# A nanobody against the helical face of a Tox-MPTase4 domain

The site on this Tox-MPTase4 domain-containing protein from Flavobacteriaceae poses a mixed chemical problem. Its helices present greasy side chains beside acidic and basic ones, so a binder must cover nonpolar surface without stranding charged groups. All structures and effects here are predictions, and no binding measurements are involved.

Target sequence: MIKNSTELIAFHEMSHVKHFEEVGEVVYKNLKDLDKEMYVWKQILNNRSKWTKVELNDALKSINRLRVKKYDLEPIKIK

Starting nanobody: QVQLQESGGGLVQAGGSLRLSCAASGYTVSSLIMGWYRQAPGKEREFVAAIFEDGSTLYADSVKGRFTISRDNAKNTVYLQMNSLKPEDTAVYYCAALRTLDGYTIYWGQGTQVTVSS

Structure prediction before any mutation:
Amino acid sequence: MIKNSTELIAFHEMSHVKHFEEVGEVVYKNLKDLDKEMYVWKQILNNRSKWTKVELNDALKSINRLRVKKYDLEPIKIK
Amino acid sequence: QVQLQESGGGLVQAGGSLRLSCAASGYTVSSLIMGWYRQAPGKEREFVAAIFEDGSTLYADSVKGRFTISRDNAKNTVYLQMNSLKPEDTAVYYCAALRTLDGYTIYWGQGTQVTVSS
């Protein structure tokens, strides 16, 4: 990666915190990593105008690596 | 989009029972993670119970042995059976869809009031 922006990285981390706060520790600890990362992806996409194309593509590659390699799911496509 | 309609709240004396219902539309409840949360005045919303796609369940320690979450897939409805109610169970109870198949947005019902008098 050329780079992830510091802002995108912080947003990613804060989105996990938001998820945890919303569902609570008991539920959060019992979610799959896919559930947690897809929640974050949704937050990134809902705030699409904040991100450059490079940032969005990096986030997309990251979630699609998890979806395809671990879960045998179709990759998400955007544009 | 998931729409959730709660019902079954009311006033009950301590030691009594209530069954809350959450009718879902838009998605099949067996494909969702469904949960119940509650919020008392001046307190933060807290987890009560959840049921996962595979039917496994989770409960807050404060309700274990007294509350049971279940679902009826034919009616597309999730239930919370609340037994041995205590005044501290008084709260607005919210049904939630915690993960949906085509979205990762959490959906909340409108809430139903449960009041347990001593």
């Amino acid at each position: 990666m050329i780079k992830n922006s510091t802002e995108l990285i912080a947003f990613h981390e804060m989105s996990h915190v938001k998820h945890f706060e919303e569902v609570g520790e008991v539920v959060y600890k019992n979610l799959k990593d896919l559930d947690k990362e897809m929640y974050v992806w949704k937050q990134i996409l809902n705030n699409r105008s904040k991100w450059t194309k490079v940032e969005l593509n990096d986030a997309l590659k990251s979630i699609n690596r998890l979806r395809v390699k671990k879960y045998d799911l179709e990759p998400i496509k955007i544009k | 989009q998931v729409q959730l309609q709660e019902s079954g709240g009311g006033l009950v004396q301590a030691g009594g029972s209530l069954r809350l219902s959450c009718a879902a539309s838009g998605y099949t409840v067996s494909s969702l993670i469904m949960g119940w949360y509650r919020q008392a005045p001046g307190k933060e919303r807290e987890f009560v119970a959840a049921i996962f796609e595979d039917g496994s369940t989770l409960y807050a320690d404060s309700v274990k042995g007294r509350f049971t979450i279940s679902r009826d897939n034919a009616k597309n409805t999730v239930y919370l059976q609340m037994n041995s109610l205590k005044p501290e169970d008084t709260a607005v109870y919210y049904c939630a869809a915690l993960r949906t198949l085509d979205g990762y947005t959490i959906y909340w019902g409108q809430g139903t009031q449960v009041t347990v008098s001593s």

Numbering runs sequentially along each chain, without an antibody scheme. Substitutions are always in the nanobody, and each mutant is compared with the parent sequence, the best design so far.

## The CDR2 and CDR3 contacts

What does F52N/L58R/L98Q/Y104F do?

Result: It is predicted to be very damaging. In the parent sequence, Phe52, Leu58 and Leu98 cover target Val26, Val27 and Asn30, while Tyr104 lies against target Asp35, Met38 and Tyr39. Polar replacements may suit the valines poorly, but no reliable pose emerges to show this.

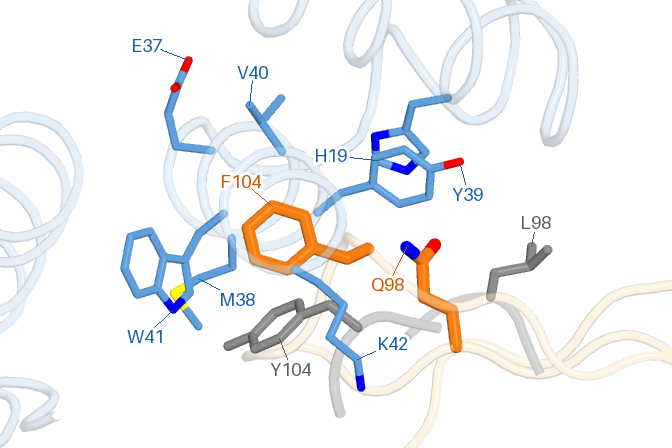
Y104F and L98Q overlaid on the parent pose near target His19, Met38 and Tyr39, with old side chains gray, new ones orange and target residues blue. Here and below, any dashes link polar atoms that lie close in one sampled model; the text counts only contacts that most of the models share.

How does D54R/L58K/Y104F/I106L fare?

Result: The modelled interaction gets much weaker. Asp54 has no steady partner to lose, whereas Ile106 originally rests on target Glu22 and Val23. The mutant's placement is too uncertain to apportion blame.

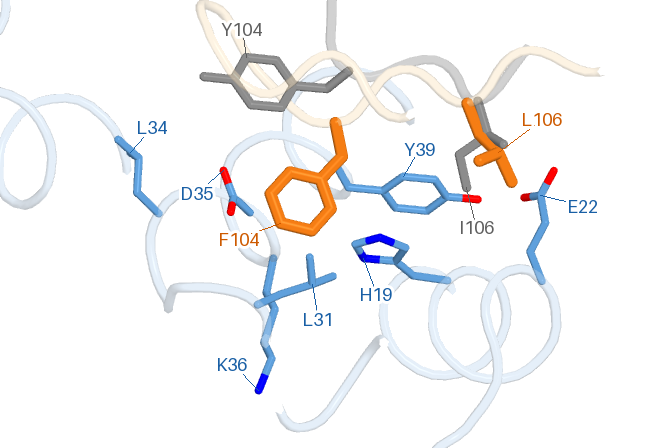
Y104F and I106L overlaid on the parent pose near target His19, Glu22 and Tyr39.

What follows from S56N/L58E/D102E?

Result: This set is predicted to be advantageous and becomes the parent sequence. Position 56 stays out of contact, and Glu58 keeps target Val26 but releases Asn30. Glu102, longer than the aspartate, reaches target Leu73. Thr100 and the Leu101 backbone take over target Asp35 from Arg99, which loses its salt bridge. This CDR3 rearrangement may explain the gain.

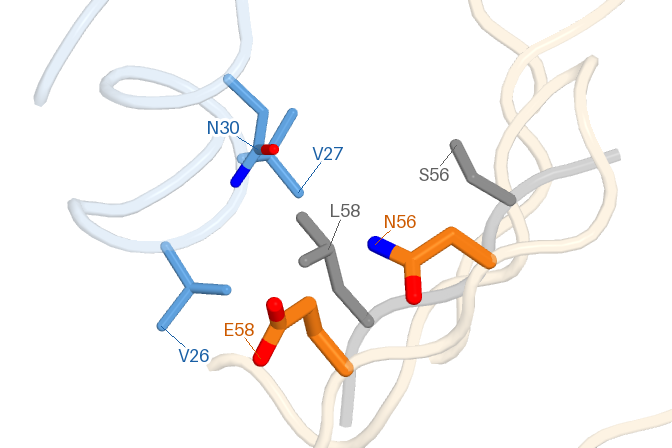
L58E and S56N with target Val26, Val27 and Asn30.

What happens with E58N/L101E/E102D/I106L?

Result: A much weaker interaction is modelled. Asn58 still meets target Val26, but Glu101 gives up leucine's contacts with target Lys32, Leu34, Asp35 and Tyr71. Asp102 no longer reaches target Leu73, and Leu106 keeps target Glu22 while losing Tyr39. Loosening of CDR3 is a plausible cause.

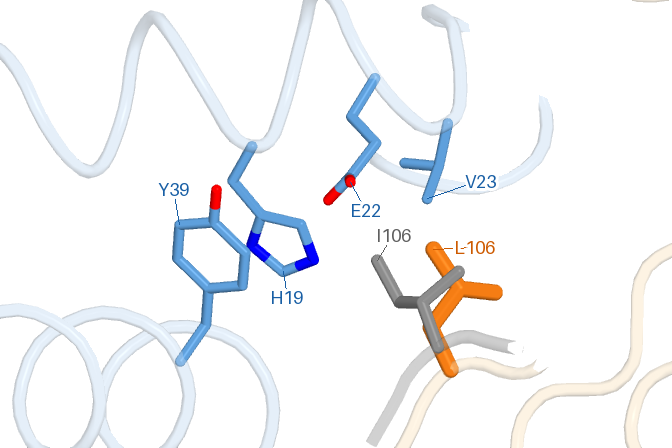
I106L with target His19, Glu22, Val23 and Tyr39.

What is the effect of T100A/L101P/G103S?

Result: It is predicted to be tolerated, with no clear change, so the parent sequence stays. Positions 100 and 101 release target Asp35, and Tyr104 loses target His19. Ser103, like the glycine, only grazes target Lys42. Arg99 regains its salt bridge to Asp35, perhaps compensating.

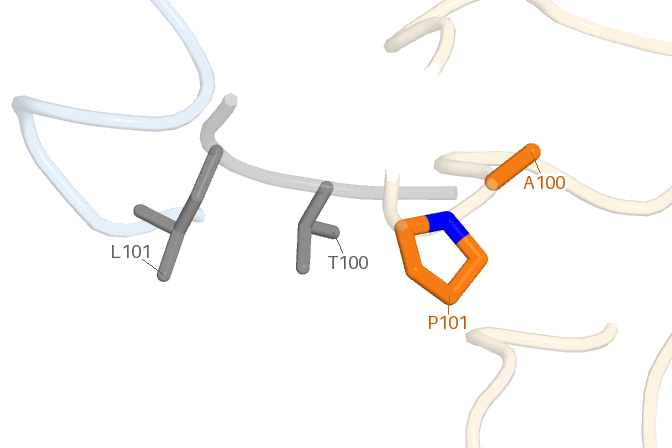
L101P and T100A with the old binder overlaid on the new pose, and no target residue close enough to draw.

How does I33L/L98I/L101R/Y104L compare?

Result: The combination is predicted to be severely damaging, and no dependable pose forms. Ile33 and Leu98 are marginal contacts, but parental Tyr104 hydrogen-bonds to target His19 and lies against Tyr39. Leucine offers neither hydroxyl nor ring, which may matter alongside the loss of Leu101.

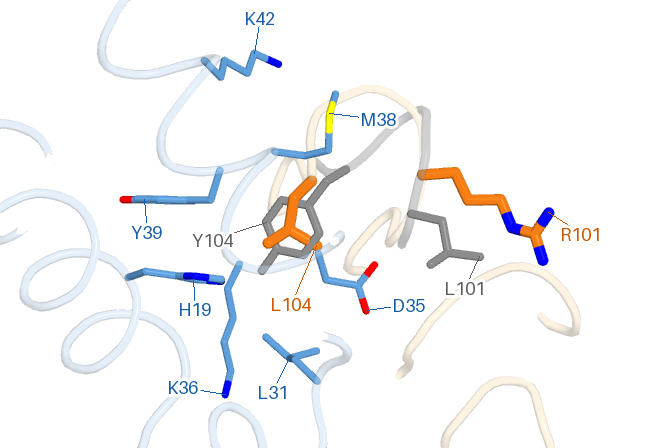
Y104L and L101R with target His19, Asp35, Met38 and Tyr39.

## The valine patch and the loop beside it

What does E58F/I106L change?

Result: The modelled interaction gets stronger, and both substitutions are carried forward. Phe58 spans target Val26 and Asn30, where glutamate meets only the valine, and Phe52 gains target Val27. Leu106 retains target Glu22 but not Tyr39, while Leu101 loses its steady contacts. Broader aromatic cover of the valines may outweigh these losses.

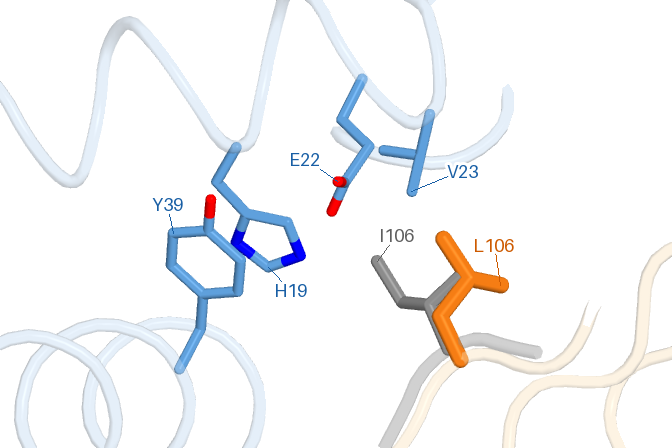
I106L with target His19, Glu22, Val23 and Tyr39.

What comes of I33L/F58H/G103T/Y104F?

Result: Predicted binding is far weaker. Histidine makes position 58 more polar, threonine adds bulk where Gly103 skims target Met38, and Phe104 lacks the hydroxyl suited to target His19. With no trustworthy pose, these remain possible causes only.

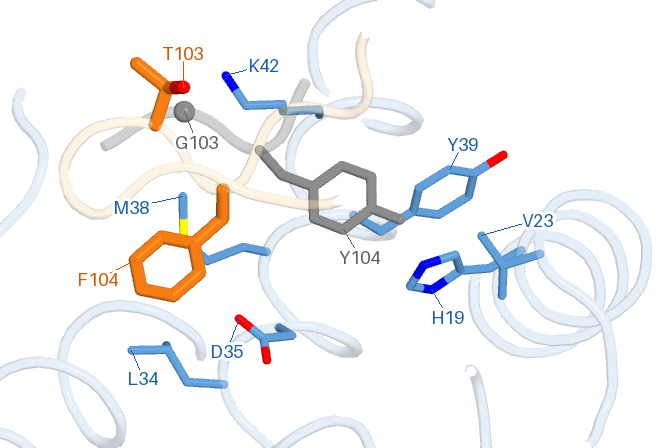
Y104F and G103T with target His19, Met38, Tyr39 and Lys42.

How does the complex respond to L101G/T105A?

Result: The pair is predicted to be highly damaging. The nanobody adopts a different pose, with the Gly101 backbone hydrogen-bonding to target Glu13. Parental Leu101 has no steady partner and Thr105 only brushes target Lys42, so lost contacts at these positions hardly explain the outcome.

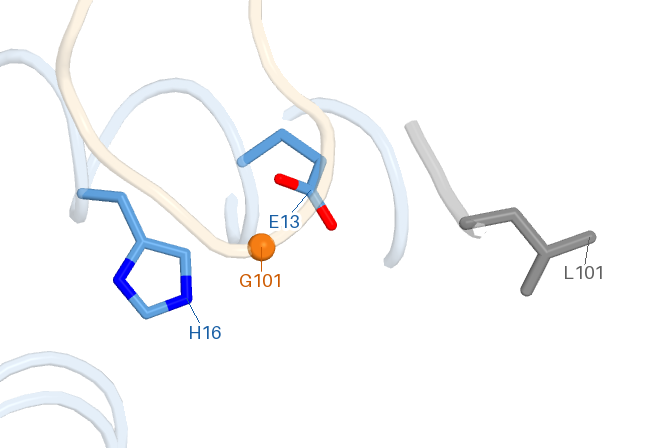
L101G near target Glu13 and His16, with the old binder overlaid on the new pose.

What does F52Q/Y104N/L106V bring?

Result: The modelled interaction weakens greatly as the pose shifts. Gln52 exchanges packing on target Val27 and Asn30 for a hydrogen bond to the Asn30 backbone. Asn104 bonds to the target's Asp35 backbone but loses His19 and Lys42, while Val106 keeps target Glu22. The new bonds apparently cannot replace the aromatic rings.

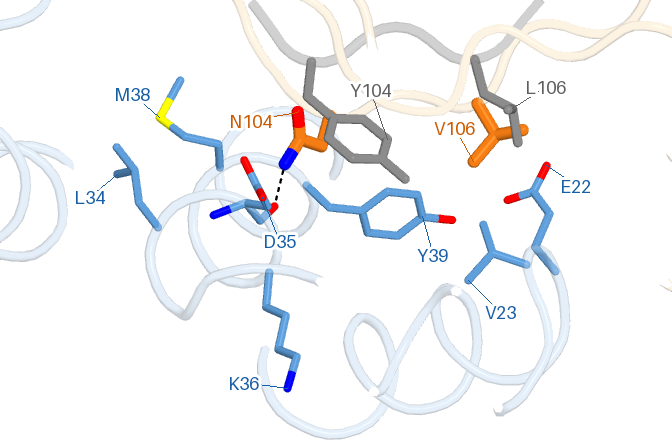
Y104N and L106V with target Glu22, Asp35, Met38 and Tyr39.

Where does I33L/L101S/Y104S/T105R lead?

Result: It is predicted to be very damaging. Leu33 gains target Val27, but Ser101 and Arg105 have no steady partners. Ser104 bonds to the target's Asp35 backbone, losing Met38 packing and the hydrogen bonds to His19 and Lys42. Serine is probably too short to stand in for tyrosine.

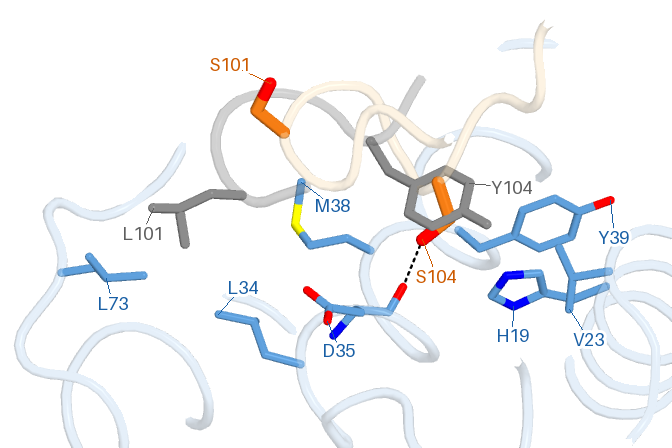
Y104S and L101S with target His19, Asp35, Met38 and Tyr39.

How is F58W/G103S/L106F received?

Result: The modelled interaction gets much weaker. Trp58 keeps target Val26 and Asn30, Ser103 skims target Met38 and Lys42, and Phe106 trades target Glu22 for Val23. Added bulk may strain the fit, though the contacts give no clear explanation.

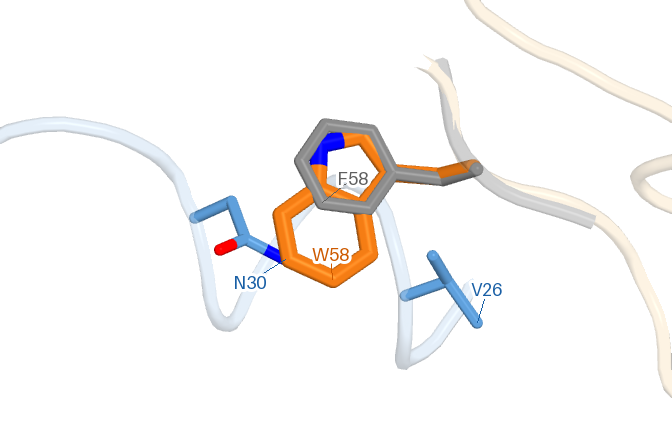
F58W with target Val26 and Asn30.

What is the outcome of E53W/F58A?

Result: The pair is predicted to be damaging. Position 53 goes from no steady contact to grazing target Asp35. Ala58 loses target Asn30 and scarcely reaches Val26, while Phe52 loses target Val27. The valine patch probably becomes too exposed.

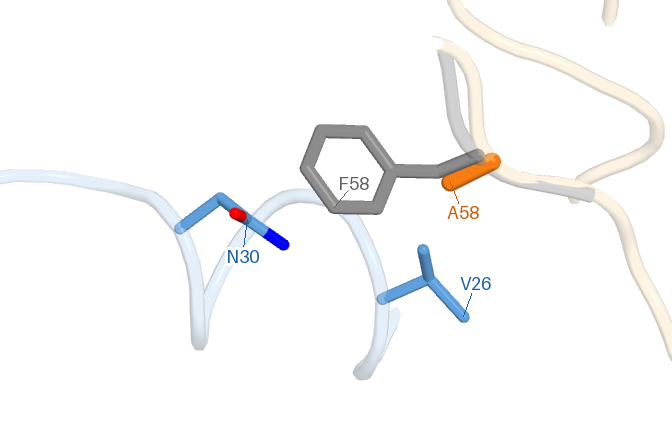
F58A with target Val26 and Asn30.

And F52Y/L101I?

Result: Here the modelled interaction is weaker. Tyr52 hydrogen-bonds to the target backbone at Val27 and Asn30 but stops packing on Val27. Position 101 still lacks a steady partner. The hydroxyl's bonds may not repay the lost nonpolar contact.

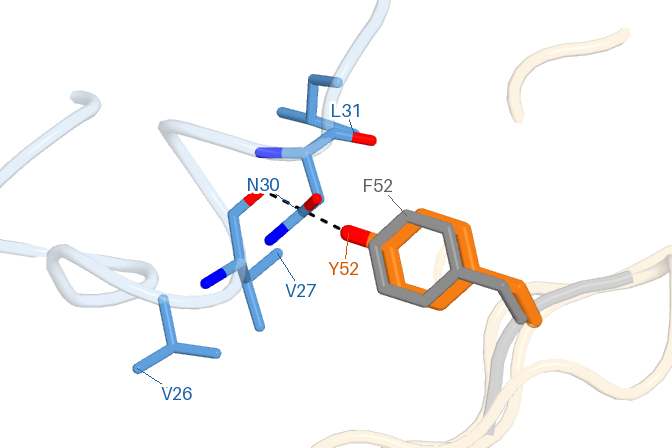
F52Y with target Val26, Val27, Asn30 and Leu31.

## CDR3 along the Asp35–Lys42 helix

What does F58E/L98N/Y104E/L106F produce?

Result: The prediction is strongly damaging. Glu58 releases target Asn30, Asn98 has no steady contact, and Phe106 moves from target Glu22 to Val23 and Val27. Glu104 loses target His19 and Met38 and only skirts Tyr39 and Lys42, suggesting that a carboxylate fills the tyrosine's place poorly.

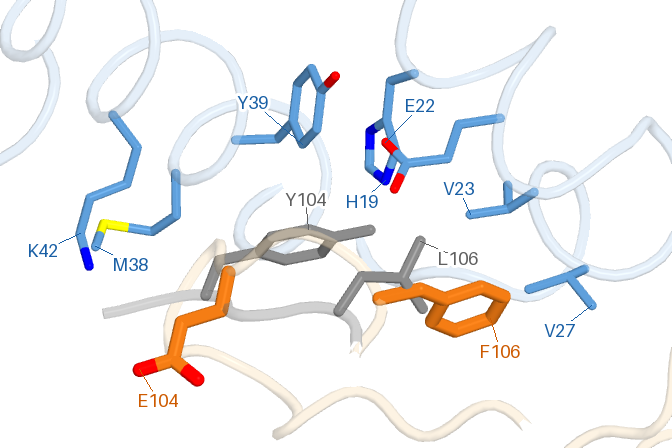
Y104E and L106F with target His19, Val23, Tyr39 and Lys42.

How does I33F/Y104R/L106Q perform?

Result: Modelled binding becomes far weaker, with no credible pose. Phe33 enlarges a marginal contact with target Leu31, and Gln106 replaces the leucine resting on target Glu22. Arg104 may bring positive charge too near target Lys42, but this is conjecture.

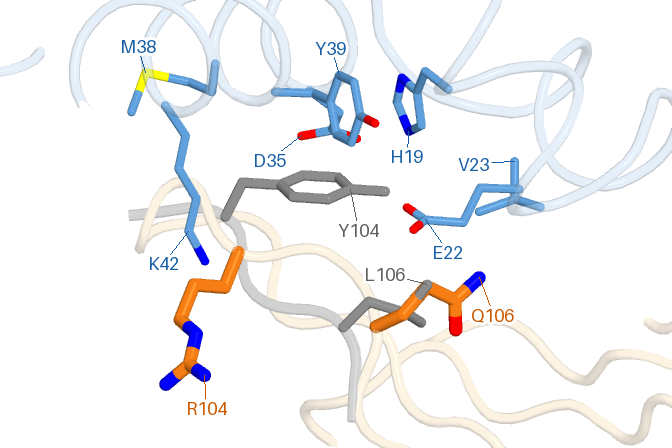
Y104R and L106Q overlaid on the parent pose near target His19, Glu22, Tyr39 and Lys42.

What results from F58E/L101G/G103F/T105E?

Result: These substitutions are predicted to be advantageous and are kept. Glu105 forms a salt bridge with target Lys42, which threonine only brushes. The Gly101 backbone bonds to target Asp35, and Glu102 gains a salt bridge and backbone hydrogen bond with target Arg67. Glu58 releases target Asn30, and Phe103 has no steady contact. Charge pairing plausibly drives the gain, though no substitution is isolated.

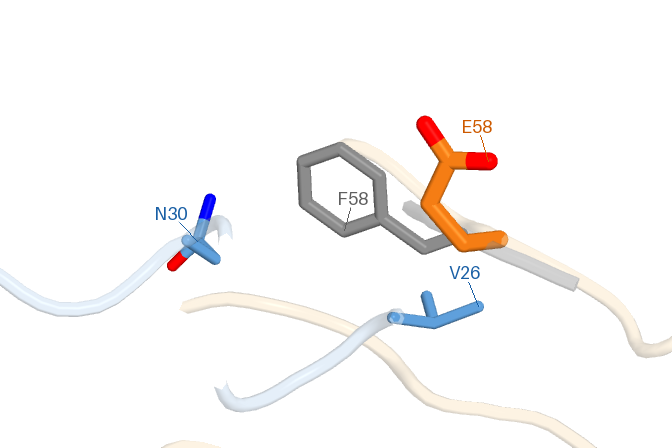
F58E with target Val26 and Asn30.

## The whole interface

This last mutant is the best overall. It carries S56N/L58E/L101G/D102E/G103F/T105E/I106L and is predicted to bind far better than the starting nanobody, with a confidently modelled interface.

Final sequence: QVQLQESGGGLVQAGGSLRLSCAASGYTVSSLIMGWYRQAPGKEREFVAAIFEDGNTEYADSVKGRFTISRDNAKNTVYLQMNSLKPEDTAVYYCAALRTGEFYELYWGQGTQVTVSS

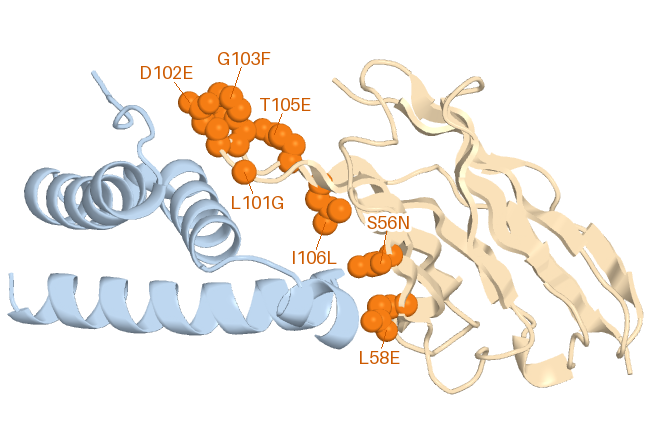
The final complex, with the target pale blue, the binder pale orange and side chains that differ from the start as orange spheres.

The predictions favor nonpolar cover for target Val23, Val26 and Val27, supplied by framework Tyr37 and Phe47, with Phe52 beside target Asn30. Position 58 can meet Val26 with leucine, phenylalanine or glutamate, while Leu106 rests on target Glu22.

In CDR3 they favor Tyr104, which hydrogen-bonds to target His19 and Lys42 and packs against Asp35, Met38 and Tyr39. Every mutant replacing it fares far worse, although always with other substitutions present. Around it, the best model pairs Glu102 with target Arg67 and Glu105 with target Lys42, while Thr100 and the Gly101 backbone engage target Asp35.

The same predictions argue against replacing Tyr104, even with phenylalanine. More tentatively, they disfavor polar groups at position 52, alanine, tryptophan or basic residues at 58, and phenylalanine at 106.